# Two helices on an MPN domain: a walk through one binder design

The target is an MPN domain-containing protein from Erythrobacteraceae, and the sequence shown may be only one domain of it.

Target sequence: MGSRSDDFAETLIGRFGSISGIINASPDALREALKQDPSVADAVIACRELIRISTLEELVSERVSPLNPAFRDYLIAELDNPAEERLQAIYLDRDDRFIRDERVSQGSRDSLSVRLRYLLHRALDLGAFGLIVAHNHPSGSATPSTMDRDATERLRQLTASLDIKLVDHCIVARGCVFSMAQNKLI

The binder is a 68-residue minibinder.

Starting binder sequence: MNRRETLERLQKKFKKVMKEFGKFVKELAKIYKETGDKELLKKIKDFQEAFETIFKVFELEFERIKKQ

The two are predicted to dock like this:
């Protein structure tokens, strides 16, 4: 015999697979999953946003580093999504402190060259001296493809020509984060 | 950091939110006693339900990890 909260939890884990999936789900998807109890659905949305905000606040409180667990927590909270591929940019100042993050490729049909130009334009606009890019693999493998490696090298060369450091390119899948700069799971 | 460690760190953050909710509920209960606002009481109950739901999602996910 379960409580209402037991039933809701079973529904959410069944629909979204994990707490990371719930954190990454759209509000509309969460409302649909809990549609018979709309006010509870809204409260669940609010609660998971508090978790998301907590990961972001930890990230911004110090220098951003692949060695810091806060960075890994942030990437998983933002990108561990089995449904669709997303690209996240993180812009850093001269001291590797967080300036801004930005979702880049969600809903875009642009070529790689157009997206790289966008990243460079935004980095200059924000006065960034460092850039981290990250994306997820819905397939569940955090292993970089040849295309991932080629795109990273192109971005590194372009950013370097503008005195912007490409700090890392990270790949997120199934609760794992692969750092291309470290060439390993972090 | 593996999945278990990441899950533990997220749960710790959630538990901090739950603790602050308890303090918030005490303030809301005082307002309810002064106003009789039934919508406020309903919102308190909805948040309690949501927190318990998310707590149970964590428990289900931890149980999955133990079985591996």
């Amino acid at each position: 015999m379960g409580s209402r909260s037991d039933d809701f939890a079973e529904t959410l884990i069944g629909r979204f697979g994990s707490i990371s999936g719930i954190i990454n789900a759209s509000p509309d998807a969460l409302r649909e999953a809990l549609k018979q109890d709309p006010s509870v659905a809204d409260a669940v949305i609010a609660c998971r946003e508090l978790i998301r905000i907590s990961t972001l606040e930890e990230l911004v409180s110090e220098r951003v580093s692949p060695l810091n667990p806060a960075f890994r927590d942030y990437l998983i909270a933002e990108l561990d999504n089995p449904a669709e591929e997303r690209l996240q940019a993180i812009y850093l100042d001269r001291d590797d402190r967080f300036i801004r993050d930005e979702r880049v490729s969600q809903g875009s049909r642009d070529s790689l060259s157009v997206r790289l130009r966008y990243l460079l334009h935004r980095a200059l606009d924000l006065g960034a001296f460092g850039l981290i890019v990250a994306h997820n693999h819905p397939s569940g493998s955090a292993t970089p493809s040849t295309m991932d490696r080629d795109a990273t090298e192109r971005l590194r060369q372009l950013t370097a020509s503008l005195d912007i450091k490409l700090v890392d390119h990270c790949i997120v899948a199934r609760g794992c984060v692969f750092s291309m700069a470290q060439n390993k799971l972090i | 950091m593996n999945r278990r460690e990441t899950l533990e760190r997220l749960q710790k953050k959630f538990k901090k939110v739950m603790k602050e909710f308890g303090k918030f509920v005490k303030e809301l209960a005082k307002i309810y006693k002064e106003t009789g606002d039934k919508e406020l009481l309903k919102k308190i109950k909805d948040f309690q339900e949501a927190f318990e739901t998310i707590f149970k999602v964590f428990e289900l996910e931890f149980e999955r990890i133990k079985k591996q």

Both the complexes and the binding outcomes described here were computed from models of target and binder together; none of them was measured.

## The start of the chain and the far part of helix 2

Round 1 tested M1K, in the loop that leads into the binder's helix 1. Predicted binding was about the same, so the parent stayed as it was. In the parent, M1 lay against the target's P69 and R72, and its backbone hydrogen-bonded to R72. K1 had no lasting contact with the target, and the binder's R9 now sat near R72, positive beside positive. Losing the M1 contacts cost little in the prediction, which suggests that this end of the chain contributes only modestly.

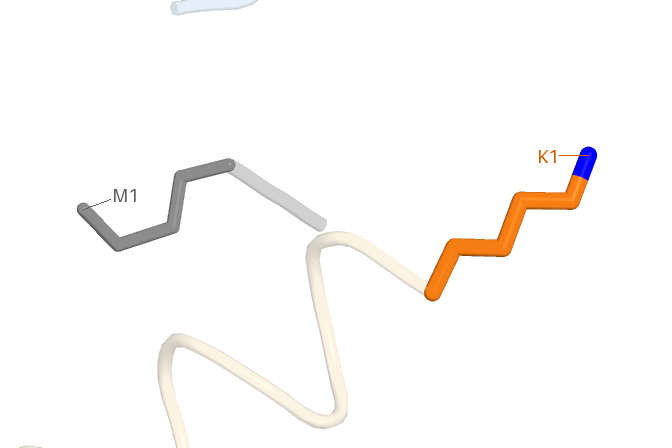
Close-up of M1K, with the old side chain gray, the new one orange and the old binder laid onto the new pose; no target residue is close enough to be drawn. In every panel, a dashed line is a polar contact in that particular model; the text counts only contacts that most of the models share.

Round 2 tested V57L, on the binder's helix 2. The mutant was expected to be a far weaker binder, and V57 was kept. That valine nestled against the target's A9, I19 and I22, an entirely nonpolar setting. Leucine is nonpolar too, but the model could not place it with confidence. Since the two side chains differ mainly in size and shape, the likely problem is that the larger one fits poorly here.

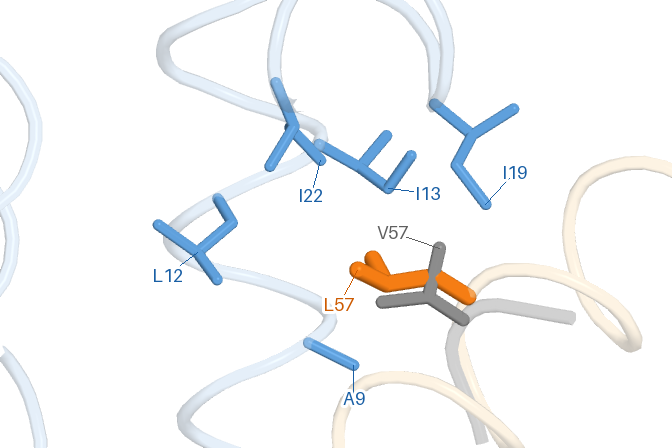
Close-up of V57L with the target's A9, L12, I13, I19 and I22.

## The edges: positions 3 and 56

Round 3 tested R3F, near the beginning of helix 1. It ranked lower than the parent and was dropped. R3 had made only marginal contact with the target's R174 and G175, while F3 rested on G175. Elsewhere, the binder's V57 and E61 both picked up packing on the target's I13, and E49 lost its contact with the target's R4. One plausible reading is that a large aromatic ring gains little from a glycine, which has no side chain to pack against.

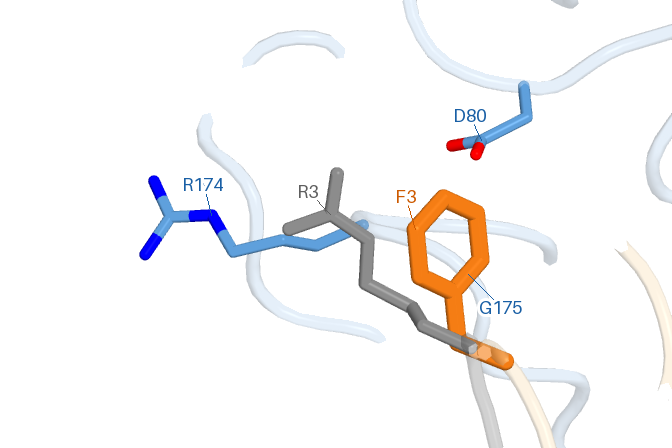
Close-up of R3F with the target's D80, R174 and G175.

Round 4 tested K56Y, on helix 2. This was a poorer predicted binder, so the lysine stayed. K56 hydrogen-bonded to the target's S3, formed a salt bridge with D6, and packed on S5 and D6. Y56 kept the packing but lost both polar links. The neighboring E49 shifted as well, gaining a salt bridge with the target's R4 while giving up its contacts with S5 and V40. Two other binder residues gained contacts: E52 a hydrogen bond to S5, and V57 packing on I13. Tyrosine carries no positive charge to pair with D6, which probably accounts for at least part of the drop.

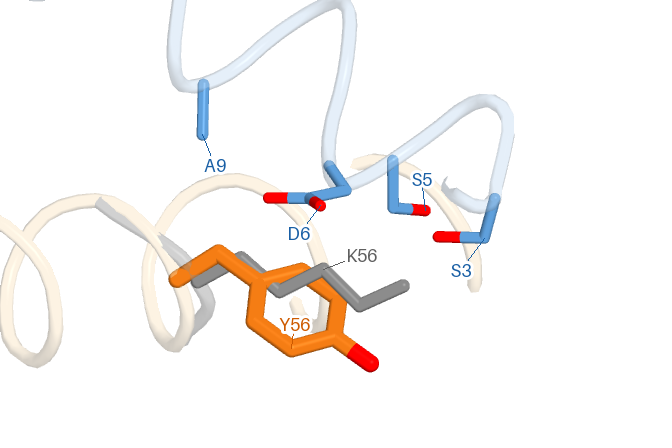
Close-up of K56Y with the target's S3, S5, D6 and A9.

## The middle of helix 2 and the charged side of helix 1

Round 5 tested I54V, on helix 2. Predicted binding was far weaker, and the parent was unchanged. I54 packed on the target's C47, but the shorter V54 had no reliable position in the model. The mutation removes just one carbon, so the size of the fall suggests that this spot needs a side chain with more reach than valine's.

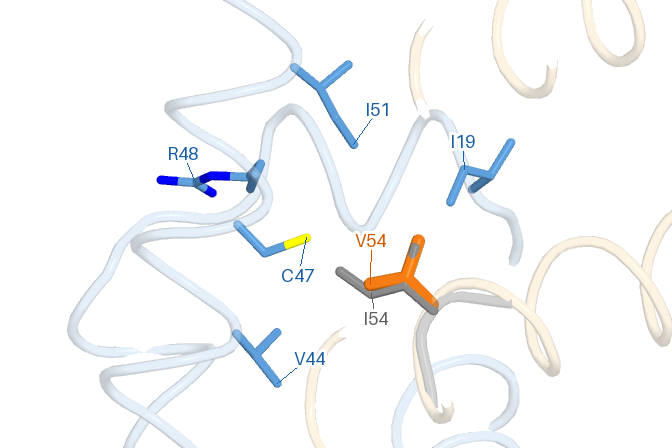
Close-up of I54V with the target's I19, V44, C47, R48 and I51.

Round 6 combined T6D, on helix 1, with A50I, on helix 2. The pair was predicted to diminish binding greatly, and neither mutation was carried forward. T6 had hydrogen-bonded to the target's R72 and packed on I76, while the small A50 sat against A43 and V44. Neither replacement could be placed with confidence. A50I may have added too much bulk to a close contact between the helix and the target, but because the two mutations were made together, the loss cannot be assigned to either.

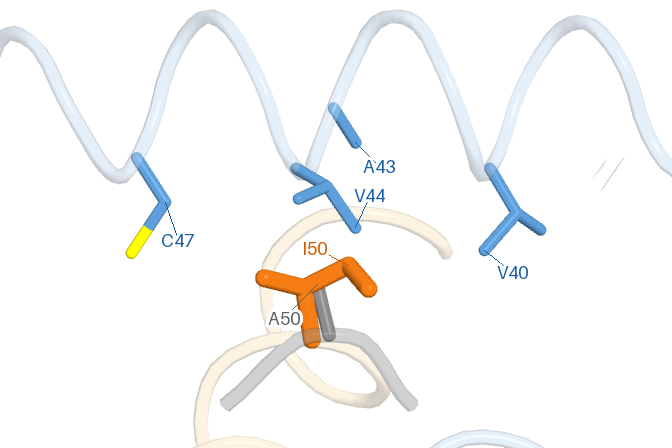
Close-up of A50I with the target's V40, A43, V44 and C47.

Round 7 tested K13E, on helix 1. The mutant ranked far lower, and K13 was retained. The lysine formed salt bridges with two acidic target residues, E58 and D73, and also packed on T55. Glutamate reverses the charge, and the model gave E13 no dependable placement. Repulsion between the new negative charge and the two acids is the likely cause.

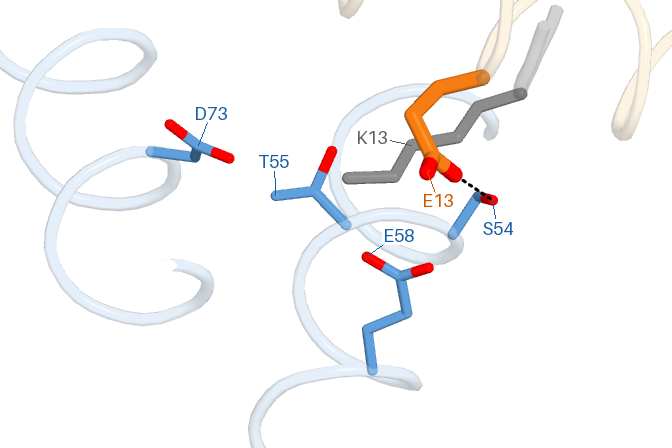
Close-up of K13E with the target's S54, T55, E58 and D73.

Round 8 tested E61Q, late in helix 2. Despite its near-identical shape, glutamine made a far poorer predicted binder, and the parent stood. Q61 kept both of the contacts E61 had made: packing on the target's S18 and a hydrogen bond to the backbone of I19. The changes were on the other helix, where M1 and T6 lost their hydrogen bonds to R72, R9 lost its packing on D73, and F21 gained packing on L50. The contacts at position 61 do not explain so large a drop.

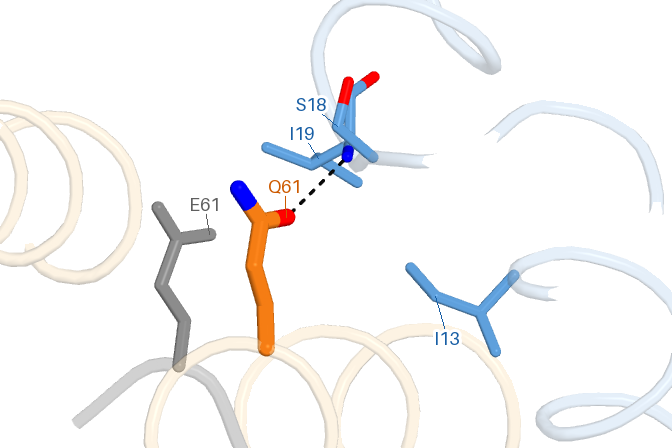
Close-up of E61Q with the target's I13, S18 and I19.

## Positions 9, 60 and 54, across both helices

Round 9 joined R9I, on helix 1, to L60Y, on helix 2. Together they were expected to give a weaker binder, and both were discarded. R9 had formed salt bridges with the target's E58 and D73; I9 could only pack on D73. L60 had covered A9, E10 and I13, of which Y60 kept only I13. M1 and T6 also lost their hydrogen bonds to R72, and a few new packing contacts on G175, A77 and I51 did not make up for it. An uncharged isoleucine beside two acids looks like a poor exchange, though this round cannot separate its effect from that of L60Y.

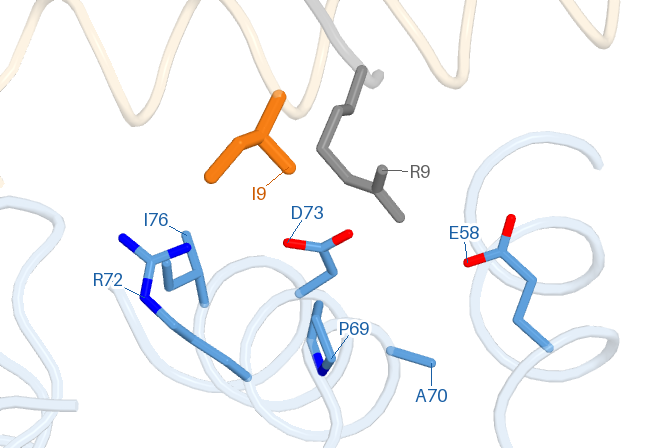
Close-up of R9I with the target's E58, P69, A70, R72, D73 and I76.

Round 10 returned to position 54 with I54Y. This time predicted binding was stronger, and the design carrying Y54 became the new parent. Where I54 had touched only C47, Y54 packed on the target's I19, I22, V44, C47 and R48, and its side chain hydrogen-bonded to the backbone of V44. The costs were M1's backbone hydrogen bond to R72 and E49's packing on R4. Tyrosine is large and aromatic with a polar tip, so it can cover nonpolar neighbors and still form a hydrogen bond. This fits the earlier failure of the smaller valine.

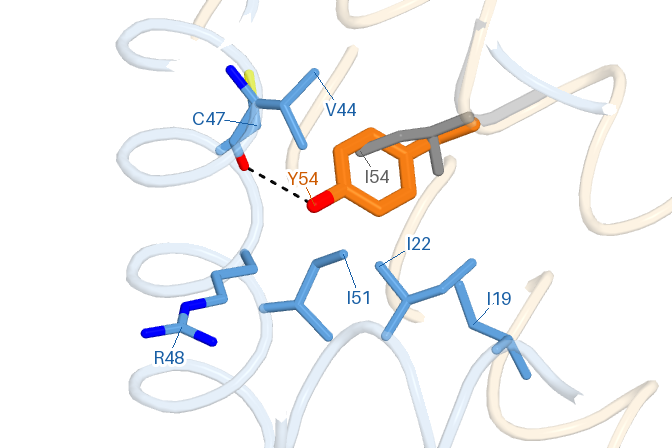
Close-up of I54Y with the target's I19, I22, V44, C47, R48 and I51.

Round 11 paired K42R with L60A, both on helix 2, in the Y54 parent. The double mutant ranked far lower, and the parent was kept. K42 had hydrogen-bonded to the target's S39, and L60 had packed on A9, E10 and I13. Neither new side chain was placed convincingly. Alanine is too small to replace leucine's nonpolar surface, which may be much of the problem, but the share due to K42R is unknown.

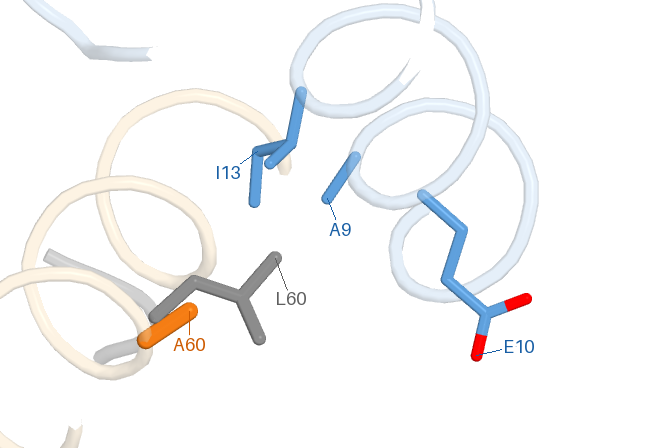
Close-up of L60A with the target's A9, E10 and I13.

## Position 53, and helix 1 against the target's isoleucines

Round 12 tested T53Q, on helix 2. It was predicted to diminish binding severely, so T53 remained. The threonine had packed on the target's F8 and A9, whereas the model could not settle on a position for Q53. A longer, more polar side chain is probably a poor match for those nonpolar neighbors.

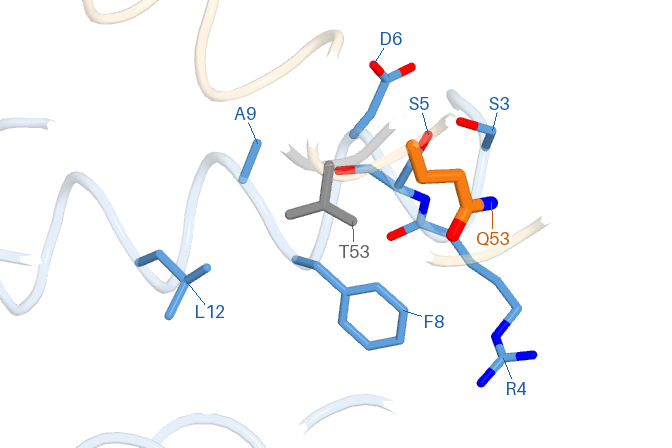
Close-up of T53Q, laid onto the earlier design's pose, with the target's S3, R4, S5, D6, F8, A9 and L12.

Round 13 combined L10W, on helix 1, with T53I, on helix 2. The pair was a better predicted binder, and both mutations joined Y54 in the new parent. L10 had packed only on the target's I19; W10 spread over I23, I51, D73, I76 and A77. I53 kept the contacts with F8 and A9 and added S5. M1 regained its backbone hydrogen bond to R72, and E49 exchanged its contacts with S5 for a salt bridge with R4. On the other side of the ledger, T6 lost its packing on I76, and D46 came near the target's D37, a like charge. Both mutations added nonpolar surface facing nonpolar residues, a reasonable explanation for the gain, but how it divides between them was not tested.

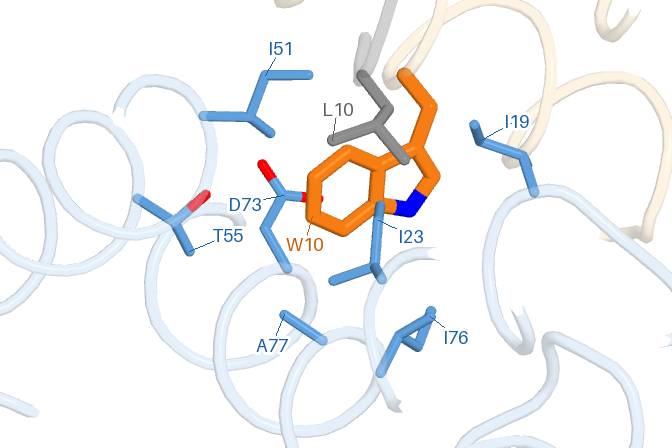
Close-up of L10W with the target's I19, I23, I51, T55, D73, I76 and A77.

Round 14 came back to position 13 with K13H. Predicted binding was essentially level with the parent, which was kept. K13's salt bridges with E58 and D73 gave way to hydrogen bonds from H13 to the target's S54 and D73, along with packing on S54, T55 and E58. The binder's K12 formed a salt bridge with E58, while M1 again lost its hydrogen bond to R72. Histidine can hydrogen-bond to acidic and polar groups without bringing the negative charge that glutamate did, which may be why it was tolerated.

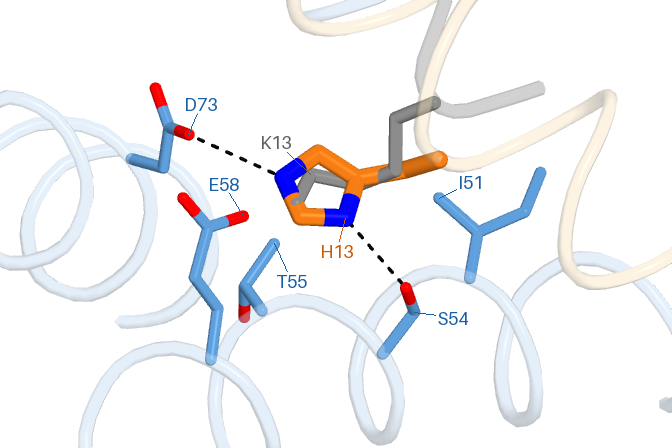
Close-up of K13H with the target's I51, S54, T55, E58 and D73.

## Helix 2 once more: positions 58 and 56

Round 15 tested F58A, on helix 2. The mutant ranked higher and became the parent, now carrying W10, I53, Y54 and A58. F58 had packed on the target's I19, which A58 scarcely reached. On helix 1, T6 gained packing on I76 and G175, and K13 exchanged its salt bridge with D73 for a hydrogen bond to S54. F47 lost its packing on A43, and E49 was no longer close to the like-charged D37. The local contacts do not explain why removing a phenylalanine helped; they show only that its single contact was not needed.

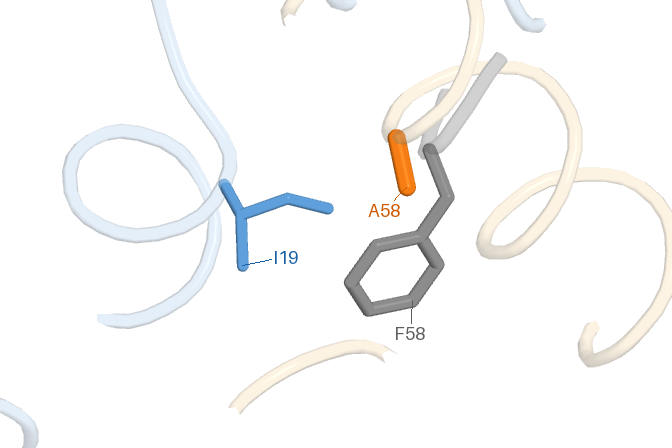
Close-up of F58A with the target's I19.

Round 16 tried K56Y again, now in this improved parent. It was expected to be a far weaker binder, and K56 was kept. As before, Y56 packed on the target's S5 and D6 but lost the hydrogen bond to S3 and the salt bridge with D6. On helix 1, T6 lost its contacts with G175 and K13 its hydrogen bond to S54, while R9 gained packing on P69 and F51 on L50. The same loss of charge pairing with D6 is the simplest explanation in both backgrounds.

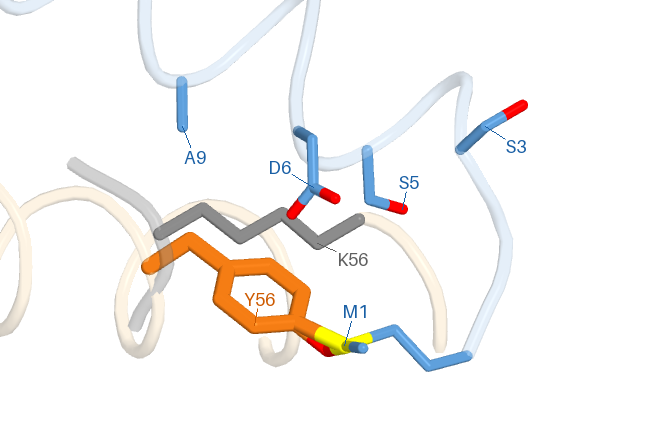
Close-up of K56Y with the target's M1, S3, S5, D6 and A9.

## The final design

The best design was therefore the parent from round 15, which differs from the start by L10W, T53I, I54Y and F58A. It is a far better predicted binder than the starting design, and its interface was modeled with confidence.

Final binder sequence: MNRRETLERWQKKFKKVMKEFGKFVKELAKIYKETGDKELLKKIKDFQEAFEIYFKVAELEFERIKKQ

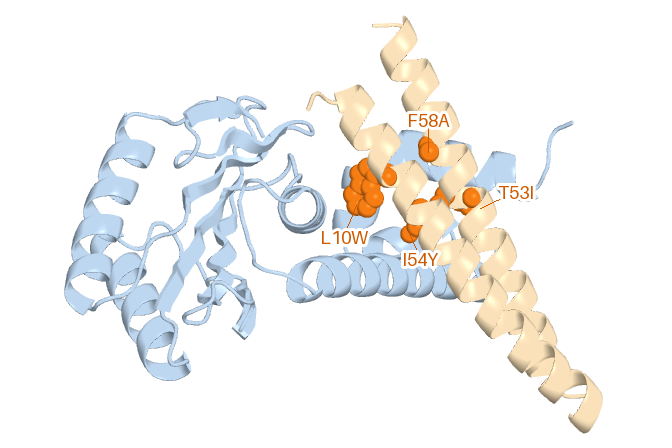
The whole final complex, with the target pale blue, the binder pale orange and the side chains that differ from the start shown as orange spheres.

## What this target wants from a binder

The predictions favor a nonpolar center with charges matched around it. On helix 2, position 54 favors a large aromatic side chain with a polar tip: tyrosine beat isoleucine, and valine fell far behind. Position 57 favors valine over leucine against A9, I19 and I22. Position 53 seems to want a compact nonpolar side chain near F8 and A9; glutamine did badly, though isoleucine was tested only alongside L10W. On helix 1, a broad aromatic residue at position 10 looks promising against I23, I76 and A77, with the same reservation.

Around that center, charge matters. Position 13 faces E58 and D73 and accepts lysine or histidine, but not glutamate. Position 56 favors lysine beside D6, since tyrosine lost ground twice. Glutamate at 61 should stay, even though the contacts do not show why.

Some lessons are less certain. Leucine at 60 looks worth keeping, since both replacements accompanied losses, but each came with a second mutation. The same caution applies to R9, K42, T6 and A50. Position 1 tolerated change, and position 58 did better with alanine than with phenylalanine. What the predictions advise against is negative charge facing E58 and D73, an aromatic residue at position 3, and the loss of the positive charge beside D6.